# Antibody mutations against a gamma-butyrobetaine hydroxylase-like domain

The target is a gamma-butyrobetaine hydroxylase-like N-terminal domain-containing protein from Pseudomonadota.

Target sequence: MARPWPETLDFSSADKRLHVRFDDGQAFEIPFETLRVESPSAEVQGHGPGEKKMVTGKKNVGVRAAEPVGRYAVRILFDDGHDSGLFTWDYLYALGEAAR

Starting antibody Fv: VH: EVQLVQSGAEVKKPGASVKVSCKASGYLSLYLYMHWVRQAPGQGLEWIGGIYMTNGKAIYRRKFQGRVTMTADTSTSTVYMELSSLRSEDTAVYYCARDRGPGFKYWGQGTLVTVSS VL: DVQVTQSPSSLSASVGDRVTITCRSSQSLQHSLGIYALSWYLHKPGKAPQLLIYEASKRASGVPDRFSGSGSGTDFTLTISSLQPEDFATYYCMQGLESPDTFGQGTKVEIK

Predicted structure:
């Protein structure tokens, strides 16, 4: 099975969503709040099972920038200062499926 | 669905420059890396460099450093490769290719650059 | 730079033959995500290269199942289980772990 690979990533400030399309034809709209709450950083996920931190109060969080990191991930810089999450294409795909 | 369309063939004299374009259709992600690869007659494939479209950062193979410049125009989904101080050994077919992890899934049709005196 | 070396440089084979091409890297191609950054391409004159195998062993979409990739670390193999007339071409491996990306020298598969 092919690894999901994004064809487009559009961070829309107007609707506070990431619009992503993958090369398998799947398309998702992922709220910025979801990206922030589920950020794959130690700040959010912790260091083991059951250590994930509940992040609240992010309904209106914005994305100020996104930076490619290597060939497999994007670092999303939120306007609340959180910038430590590296979102792999696989993780974005999983978040997109879950947000449906 | 994703297609990479390159500019047409070029004939150049030694010492000149050439600028090859590669336009993406089918919603190219600006956060992915676009590569340039060439093949001279009778030779293998040779990576020249690549560029992230979103920030314009480019990486070049050392042998081309100082002679190659890659740029991106995000408004038109187009990348460019300019090679200067052309020599006869620069005669080759030049390809753009889209990075898909450790493999190039999408390739342009190729642009023949002929350098002749 | 990471170097990859193919062998053989060329081979002659008949339709139906099993063909094996090797690619050896100067260092491990395993990415921190557990991915082997090695791909295989088929190239015919006048056409763009065609991706056959990515991540060392994964077949690209539309590629017939007679093509398979294997290997890990520094040693990788492309196998064509039963050579077909359209498979006479030049084959390249490429490492994509570290820039500059580097191709092997190529293996020309010719009809016997």
């Amino acid at each position: 099975m092919a690894r999901p690979w994004p064809e487009t990533l559009d961070f829309s400030s107007a609707d506070k969503r990431l619009h992503v399309r993958f090369d398998d034809g799947q398309a998702f709209e992922i709220p910025f709040e979801t990206l922030r709450v589920e950020s794959p950083s130690a700040e959010v996920q912790g260091h083991g099972p059951g250590e994930k931190k509940m992040v609240t109060g992010k309904k209106n969080v914005g994305v100020r920038a996104a930076e490619p990191v290597g060939r497999y991930a994007v670092r999303i810089l939120f306007d609340d200062g959180h910038d430590s999450g590296l979102f792999t294409w696989d993780y974005l795909y999983a978040l997109g499926e879950a947000a449906r | 669905e994703v297609q990479l369309v390159q500019s047409g063939a070029e004939v150049k004299k030694p010492g000149a420059s050439v600028k090859v374009s590669c336009k993406a259709s089918g919603y190219l992600s600006l956060y992915l890396y676009m590569h340039w690869v060439r093949q001279a007659p009778g030779q293998g494939l040779e990576w020249i460099g690549g560029i992230y479209m979103t920030n314009g950062k480019a990486i070049y193979r050392r042998k081309f450093q100082g002679r190659v410049t890659m740029t991106a125009d995000t408004s038109t989904s187009t990348v460019y490769m300019e090679l200067s101080s052309l020599r006869s050994e620069d005669t080759a077919v030049y390809y753009c290719a889209r990075d898909r992890g450790p493999g190039f899934k999408y390739w342009g049709q190729g642009t023949l650059v002929t350098v002749s005196s | 730079d990471v170097q990859v070396t193919q062998s053989p440089s060329s081979l002659s084979a008949s339709v139906g033959d099993r063909v094996t091409i090797t690619c050896r890297s100067s260092q491990s191609l395993q990415h921190s995500l557990g991915i082997y950054a090695l791909s295989w391409y088929l190239h015919k004159p006048g056409k763009a290269p065609q991706l056959l195998i990515y991540e060392a062993s994964k077949r690209a979409s539309g590629v017939p199942d007679r093509f398979s990739g294997s290997g890990s670390g520094t040693d990788f193999t492309l196998t064509i289980s039963s050579l077909q007339p359209e498979d006479f071409a030049t084959y390249y491996c490429m490492q994509g772990l570290e820039s500059p990306d580097t191709f092997g020298q190529g293996t020309k598969v010719e009809i016997k």

The site combines nonpolar and aromatic target residues, including Trp5, Leu9, Phe11, Pro68 and Tyr72, with charged Arg3, Glu7, Asp23 and Arg71. Binder residues are marked VH or VL, and unmarked residues are the target's. Numbering is sequential along each chain. All complexes are computer models, and all outcomes are predicted, not measured.

## VH Pro102Gly

Q: What does glycine do in place of this CDR-H3 proline?

A: VH Pro102Gly performs about the same in silico, so the start remains the running best. Proline only grazes Tyr72, whereas glycine makes a backbone hydrogen bond to it. Added flexibility may offset that bond.

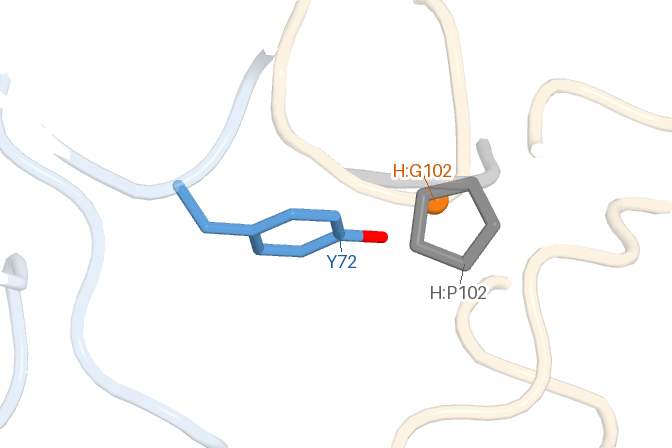
VH Pro102Gly beside Tyr72, with the old side chain gray, the new one orange and the target blue. The close-ups each come from a single predicted structure, whose polar contacts are dashed; the text follows the consensus of the predictions, so the two can differ.

## VL Leu33Asp

Q: How does an acid fare in place of this CDR-L1 leucine?

A: VL Leu33Asp underperforms in silico and is set aside. Leucine rests against Tyr72. The variant cannot be placed reliably on the target, so its contacts offer no explanation.

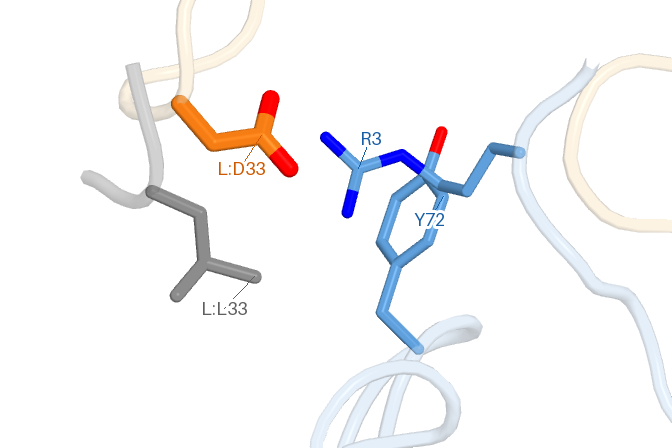
VL Leu33Asp with Arg3 and Tyr72.

## VH Ser29Asn

Q: What follows when a CDR-H1 hydroxyl becomes an amide?

A: VH Ser29Asn outperforms the start in silico and becomes the running best. Serine lies against Glu7 and Thr8 and shares a backbone hydrogen bond with Glu7. Asparagine bonds to the Pro6 backbone, which its longer polar side chain may reach more easily.

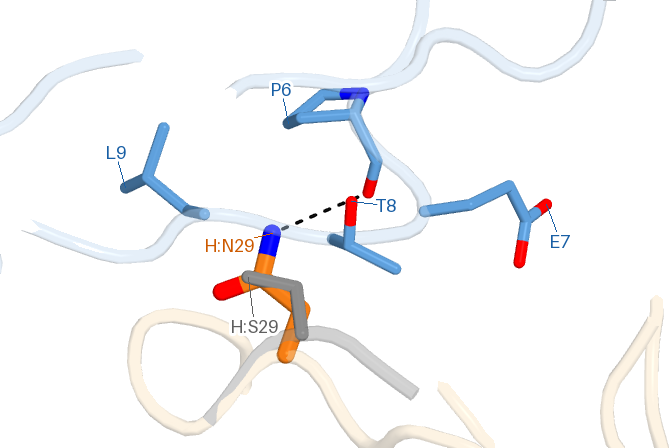
VH Ser29Asn with Pro6, Glu7, Thr8 and Leu9.

## VH Thr54Val

Q: Does swapping a hydroxyl for a methyl matter in CDR-H2?

A: In silico, VH Thr54Val outperforms the running best by a wide margin and is kept. Threonine hardly meets Pro68, while the similarly sized valine packs against it. A fully nonpolar side chain probably suits the proline ring better.

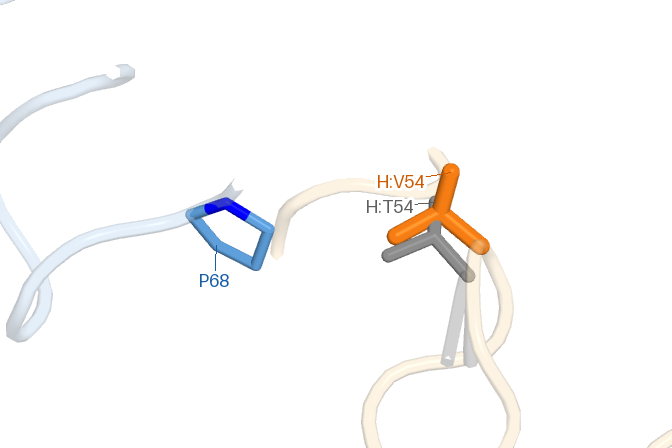
VH Thr54Val beside Pro68.

## VH Gly101Tyr

Q: What happens when a CDR-H3 glycine gains an aromatic ring?

A: VH Gly101Tyr outperforms in silico and is carried forward. Glycine only brushes Trp5 and Tyr72, but tyrosine lies against Trp5 and Arg71, whose flat groups are good partners for a ring. This seems to outweigh losing the VL Ile35 contact with Tyr72 and the VL Gly96 hydrogen bond to Arg71.

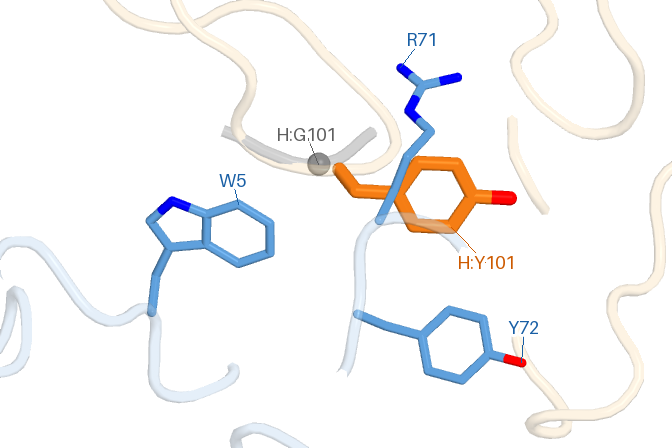
VH Gly101Tyr with Trp5, Arg71 and Tyr72.

## VH Tyr52Glu/VL Asp101Trp

Q: What if CDR-H2 gains an acid while CDR-L3 loses one?

A: VH Tyr52Glu/VL Asp101Trp underperforms heavily in silico and is dropped. In the running best, VH Tyr52 covers Pro68 and VL Asp101 forms a salt bridge with Arg71. The variant has no dependable modelled position, and either mutation could be responsible.

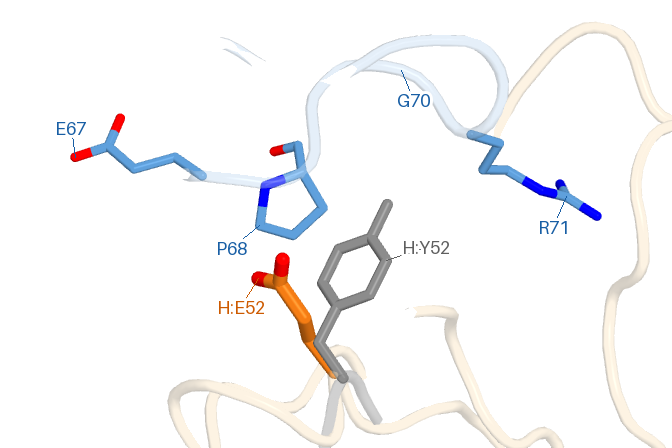
VH Tyr52Glu, laid onto the earlier design's pose, with Glu67, Pro68, Gly70 and Arg71.

## VH Tyr52Val/VL Lys58Asn

Q: How do a smaller CDR-H2 residue and a neutral CDR-L2 residue combine?

A: VH Tyr52Val/VL Lys58Asn underperforms in silico, leaving the running best unchanged. Valine still touches Pro68, but VH Tyr31 loses Pro68 and Val74. The asparagine removes a positive charge near Arg3, yet gives up lysine's bond to the Met1 backbone and finds no lasting partner. The two effects cannot be separated here.

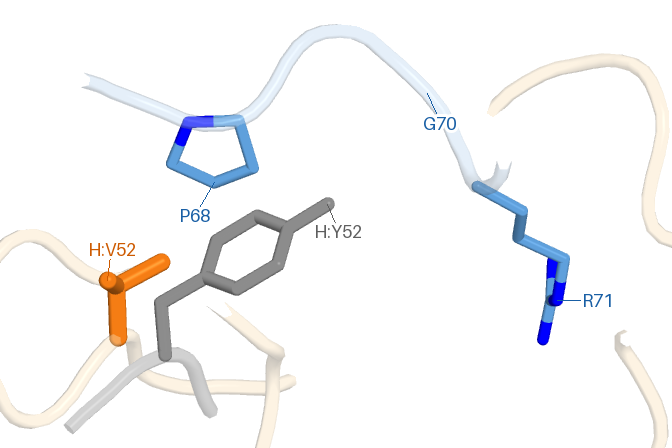
VH Tyr52Val with Pro68, Gly70 and Arg71.

## VH Asp99Gly

Q: What comes of removing this acidic CDR-H3 side chain?

A: VH Asp99Gly greatly underperforms in silico and is discarded. Aspartate pairs with Arg71 while its backbone bonds to Trp5. The variant's placement is uncertain, but a lost salt bridge and a looser loop are plausible causes.

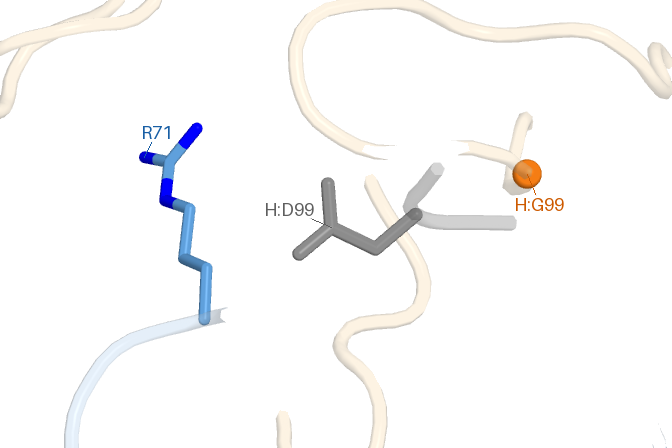
VH Asp99Gly beside Arg71.

## VL Leu33Asp/VL Lys58Asn

Q: How do these light-chain mutations behave together?

A: VL Leu33Asp/VL Lys58Asn outperforms in silico and becomes the running best. VL Asp33 trades leucine's packing against Tyr72 for a salt bridge with Arg3, as VL Glu55 loses its own. VL Asn58 touches Ala2, where lysine bonded to Met1 and held a like charge near Arg3.

Both mutations make the surroundings of Arg3 more negative, which may explain the gain. Each appears earlier in an underperforming design, so context seems to matter, and neither earns the credit alone.

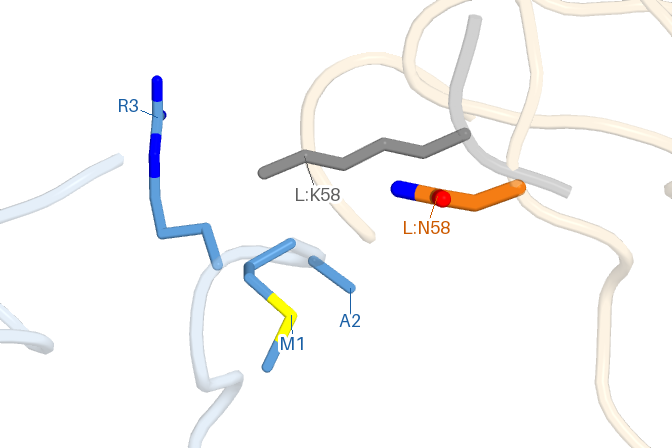
VL Lys58Asn with Met1, Ala2 and Arg3.

## VH Tyr27Asp/VL Asp33Glu

Q: What do a new acid in CDR-H1 and a longer one in CDR-L1 do?

A: VH Tyr27Asp/VL Asp33Glu underperforms sharply in silico and is not kept. VH Tyr27 packs against Glu7, Thr8 and Arg21 and hydrogen-bonds to Arg21. Aspartate retains only the Thr8 packing and brings negative charge near Glu7. Meanwhile, VL Glu33 fails to hold the Arg3 salt bridge. Both changes may contribute.

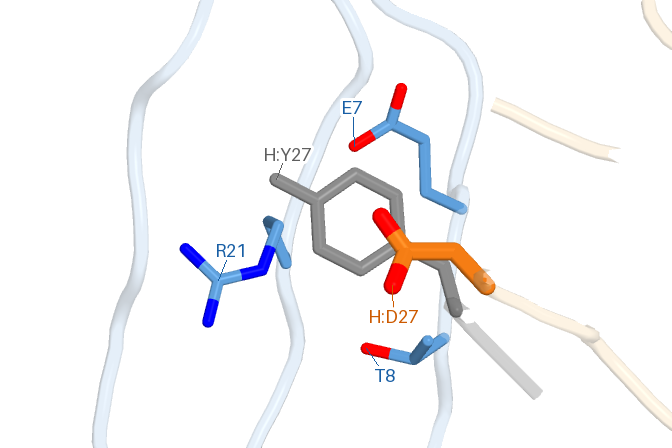
VH Tyr27Asp with Glu7, Thr8 and Arg21.

## VH Arg100Tyr

Q: How does tyrosine compare with this CDR-H3 arginine?

A: In silico, VH Arg100Tyr underperforms by a large margin, so arginine stays. Both pack against Trp5, but tyrosine loses the bond to the Arg3 backbone and replaces the Asp23 salt bridge with a hydrogen bond. Positive charge and reach appear valuable here.

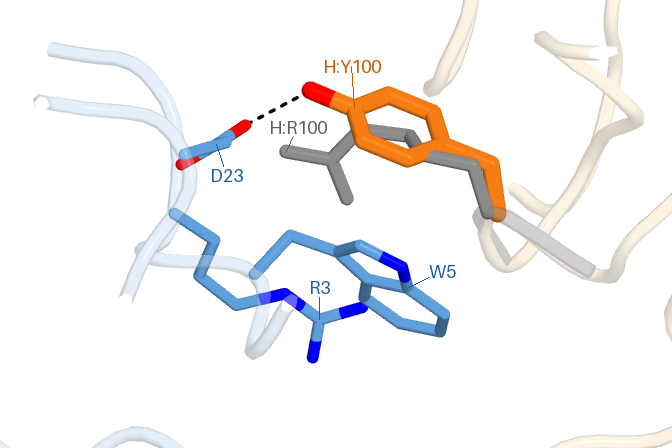
VH Arg100Tyr with Arg3, Trp5 and Asp23.

## VH Tyr52His

Q: What does a smaller ring do in CDR-H2?

A: VH Tyr52His strongly underperforms in silico and is set aside. Both rings meet Pro68, so the local contacts do not explain the gap. The more polar histidine may cover proline less well, and elsewhere VH Tyr27 loses packing against Glu7 and Arg21.

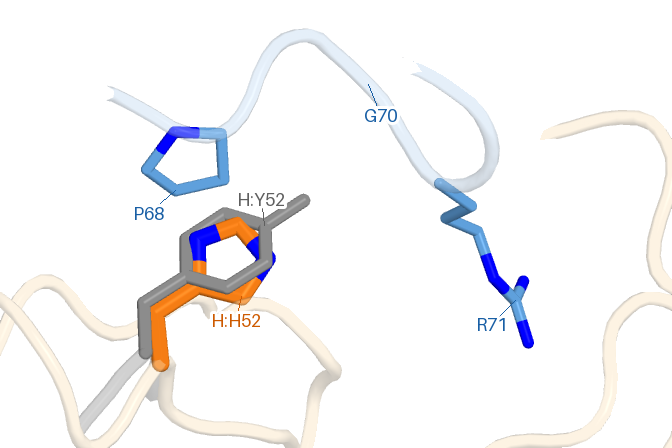
VH Tyr52His with Pro68, Gly70 and Arg71.

## VL Asp33Phe

Q: What if the CDR-L1 acid becomes aromatic?

A: VL Asp33Phe underperforms badly in silico, and aspartate is retained. Phenylalanine settles against Tyr72 and gives up the Arg3 salt bridge. Although VL Glu55 regains its bridge to Arg3, VH Arg98 loses its bonds to Glu7. In this background, charge pairing seems worth more than ring packing.

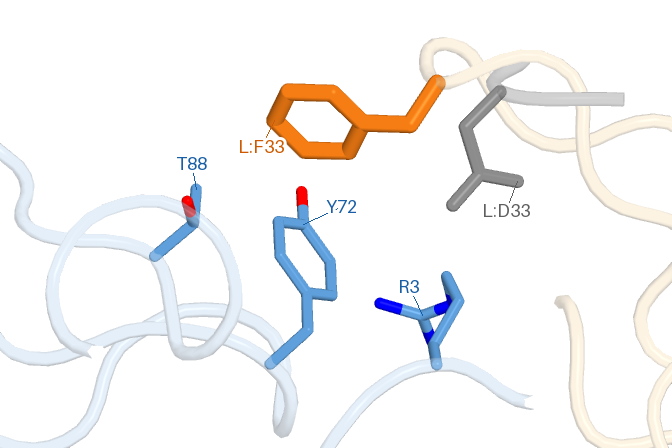
VL Asp33Phe with Arg3, Tyr72 and Thr88.

## VH Asn29Phe

Q: How does a phenyl ring fare in place of the CDR-H1 amide?

A: VH Asn29Phe is dropped after greatly underperforming in silico. Phenylalanine touches Glu7 and Thr8 but lacks asparagine's bond to the Pro6 backbone. VH Tyr31 also loses Pro68 and Val74, suggesting that the bulk shifts the loop.

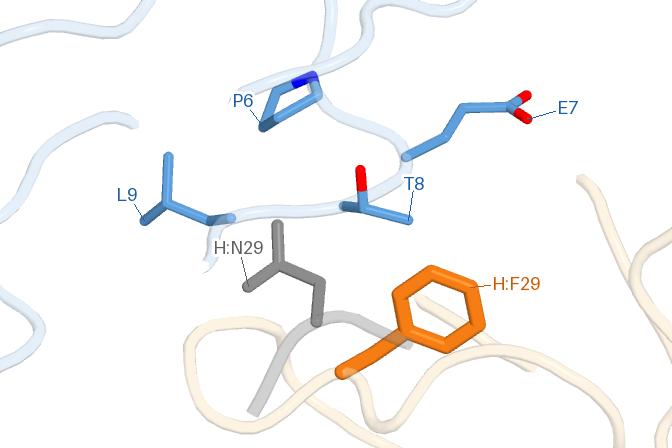
VH Asn29Phe with Pro6, Glu7, Thr8 and Leu9.

## VH Leu28Ser/VH Tyr31Phe

Q: What if CDR-H1 gains one hydroxyl and loses another?

A: VH Leu28Ser/VH Tyr31Phe underperforms heavily in silico, and neither mutation is kept. Leucine only skims the target, whereas serine makes a backbone hydrogen bond with Leu9. Phenylalanine preserves tyrosine's packing against Leu9, Phe11, Ala66, Pro68 and Val74. These contacts leave the result unexplained, though VH Tyr27 loses packing against Thr8 and Arg21, and VH Tyr106 loses its bond to Glu7.

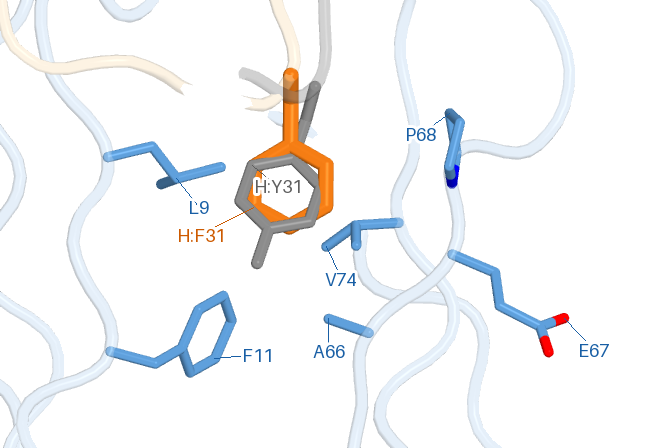
VH Tyr31Phe with Leu9, Phe11, Ala66, Pro68 and Val74.

## VH Tyr101Ser/VL His31Tyr

Q: What happens when CDR-H3 loses a tyrosine and CDR-L1 gains one?

A: VH Tyr101Ser/VL His31Tyr underperforms in silico and is not adopted. Serine still touches Trp5 and Arg71 and adds Tyr72. VL Tyr31 keeps histidine's packing against Tyr72 and gains a hydrogen bond to it. Serine may bury less surface than the ring it replaces, but neither mutation is tested alone.

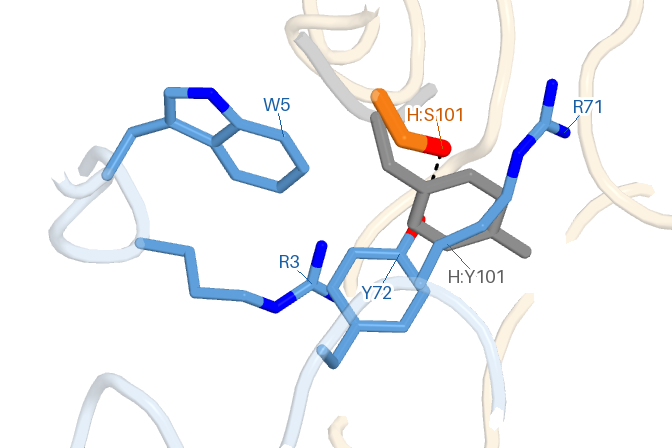
VH Tyr101Ser with Arg3, Trp5, Arg71 and Tyr72.

## VH Tyr31Gln/VH Leu32Ile

Q: How do an amide and a differently branched neighbour fare in CDR-H1?

A: In silico, VH Tyr31Gln/VH Leu32Ile underperforms by a wide margin and is discarded. Tyrosine spans the nonpolar patch around Leu9 and Phe11, while leucine meets Trp5. No trustworthy complex emerges for the variant, so a mismatch between glutamine and that patch is only one possible cause.

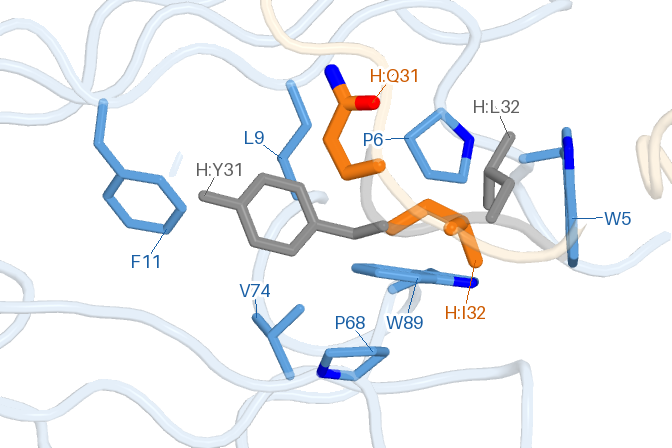
VH Tyr31Gln/VH Leu32Ile, laid onto the earlier design's pose, with Trp5, Leu9, Phe11, Pro68, Val74 and Trp89.

## The overall best design

The best design carries VH Ser29Asn/Thr54Val/Gly101Tyr and VL Leu33Asp/Lys58Asn. It far outperforms the start in silico, and its interface is modelled with confidence.

Final sequence: VH: EVQLVQSGAEVKKPGASVKVSCKASGYLNLYLYMHWVRQAPGQGLEWIGGIYMVNGKAIYRRKFQGRVTMTADTSTSTVYMELSSLRSEDTAVYYCARDRYPGFKYWGQGTLVTVSS VL: DVQVTQSPSSLSASVGDRVTITCRSSQSLQHSDGIYALSWYLHKPGKAPQLLIYEASNRASGVPDRFSGSGSGTDFTLTISSLQPEDFATYYCMQGLESPDTFGQGTKVEIK

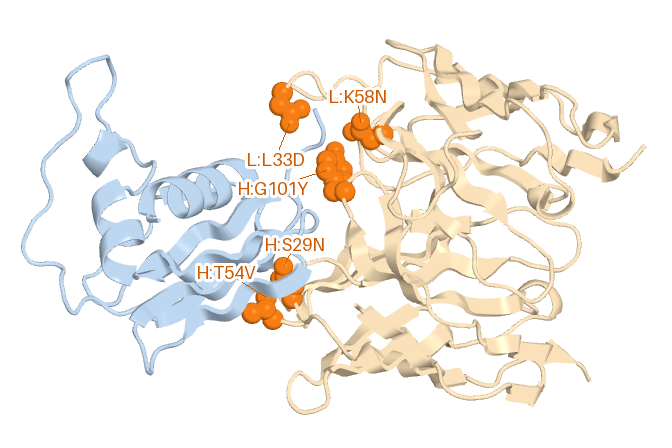
The final complex, with the target pale blue, the binder pale orange and side chains that differ from the start as orange spheres.

## What this target wants from a binder

The predictions favor broad packing over the target's nonpolar surfaces. VH Tyr31 covers the Leu9 and Phe11 patch, VH Tyr52 and VH Val54 cover Pro68, and VH Tyr101 lies against Trp5 and Arg71. Nearby, VH Tyr27 reaches Thr8 and Arg21, while the compact, polar VH Asn29 bonds to the Pro6 backbone.

They also favor matched charges. VH Asp99 and VL Asp101 face Arg71, VH Arg100 faces Asp23, and VH Arg98 and VH Lys105 face Glu7. Near Arg3, they prefer the short acid VL Asp33 together with neutral VL Asn58.

The predictions argue against removing the charges of VH Asp99 or VH Arg100, shrinking VH Tyr52, or replacing VH Asn29 or VL Asp33 with phenylalanine. Paired mutations suggest, less firmly, avoiding an acid beside Glu7 and leaving VH Tyr31 intact.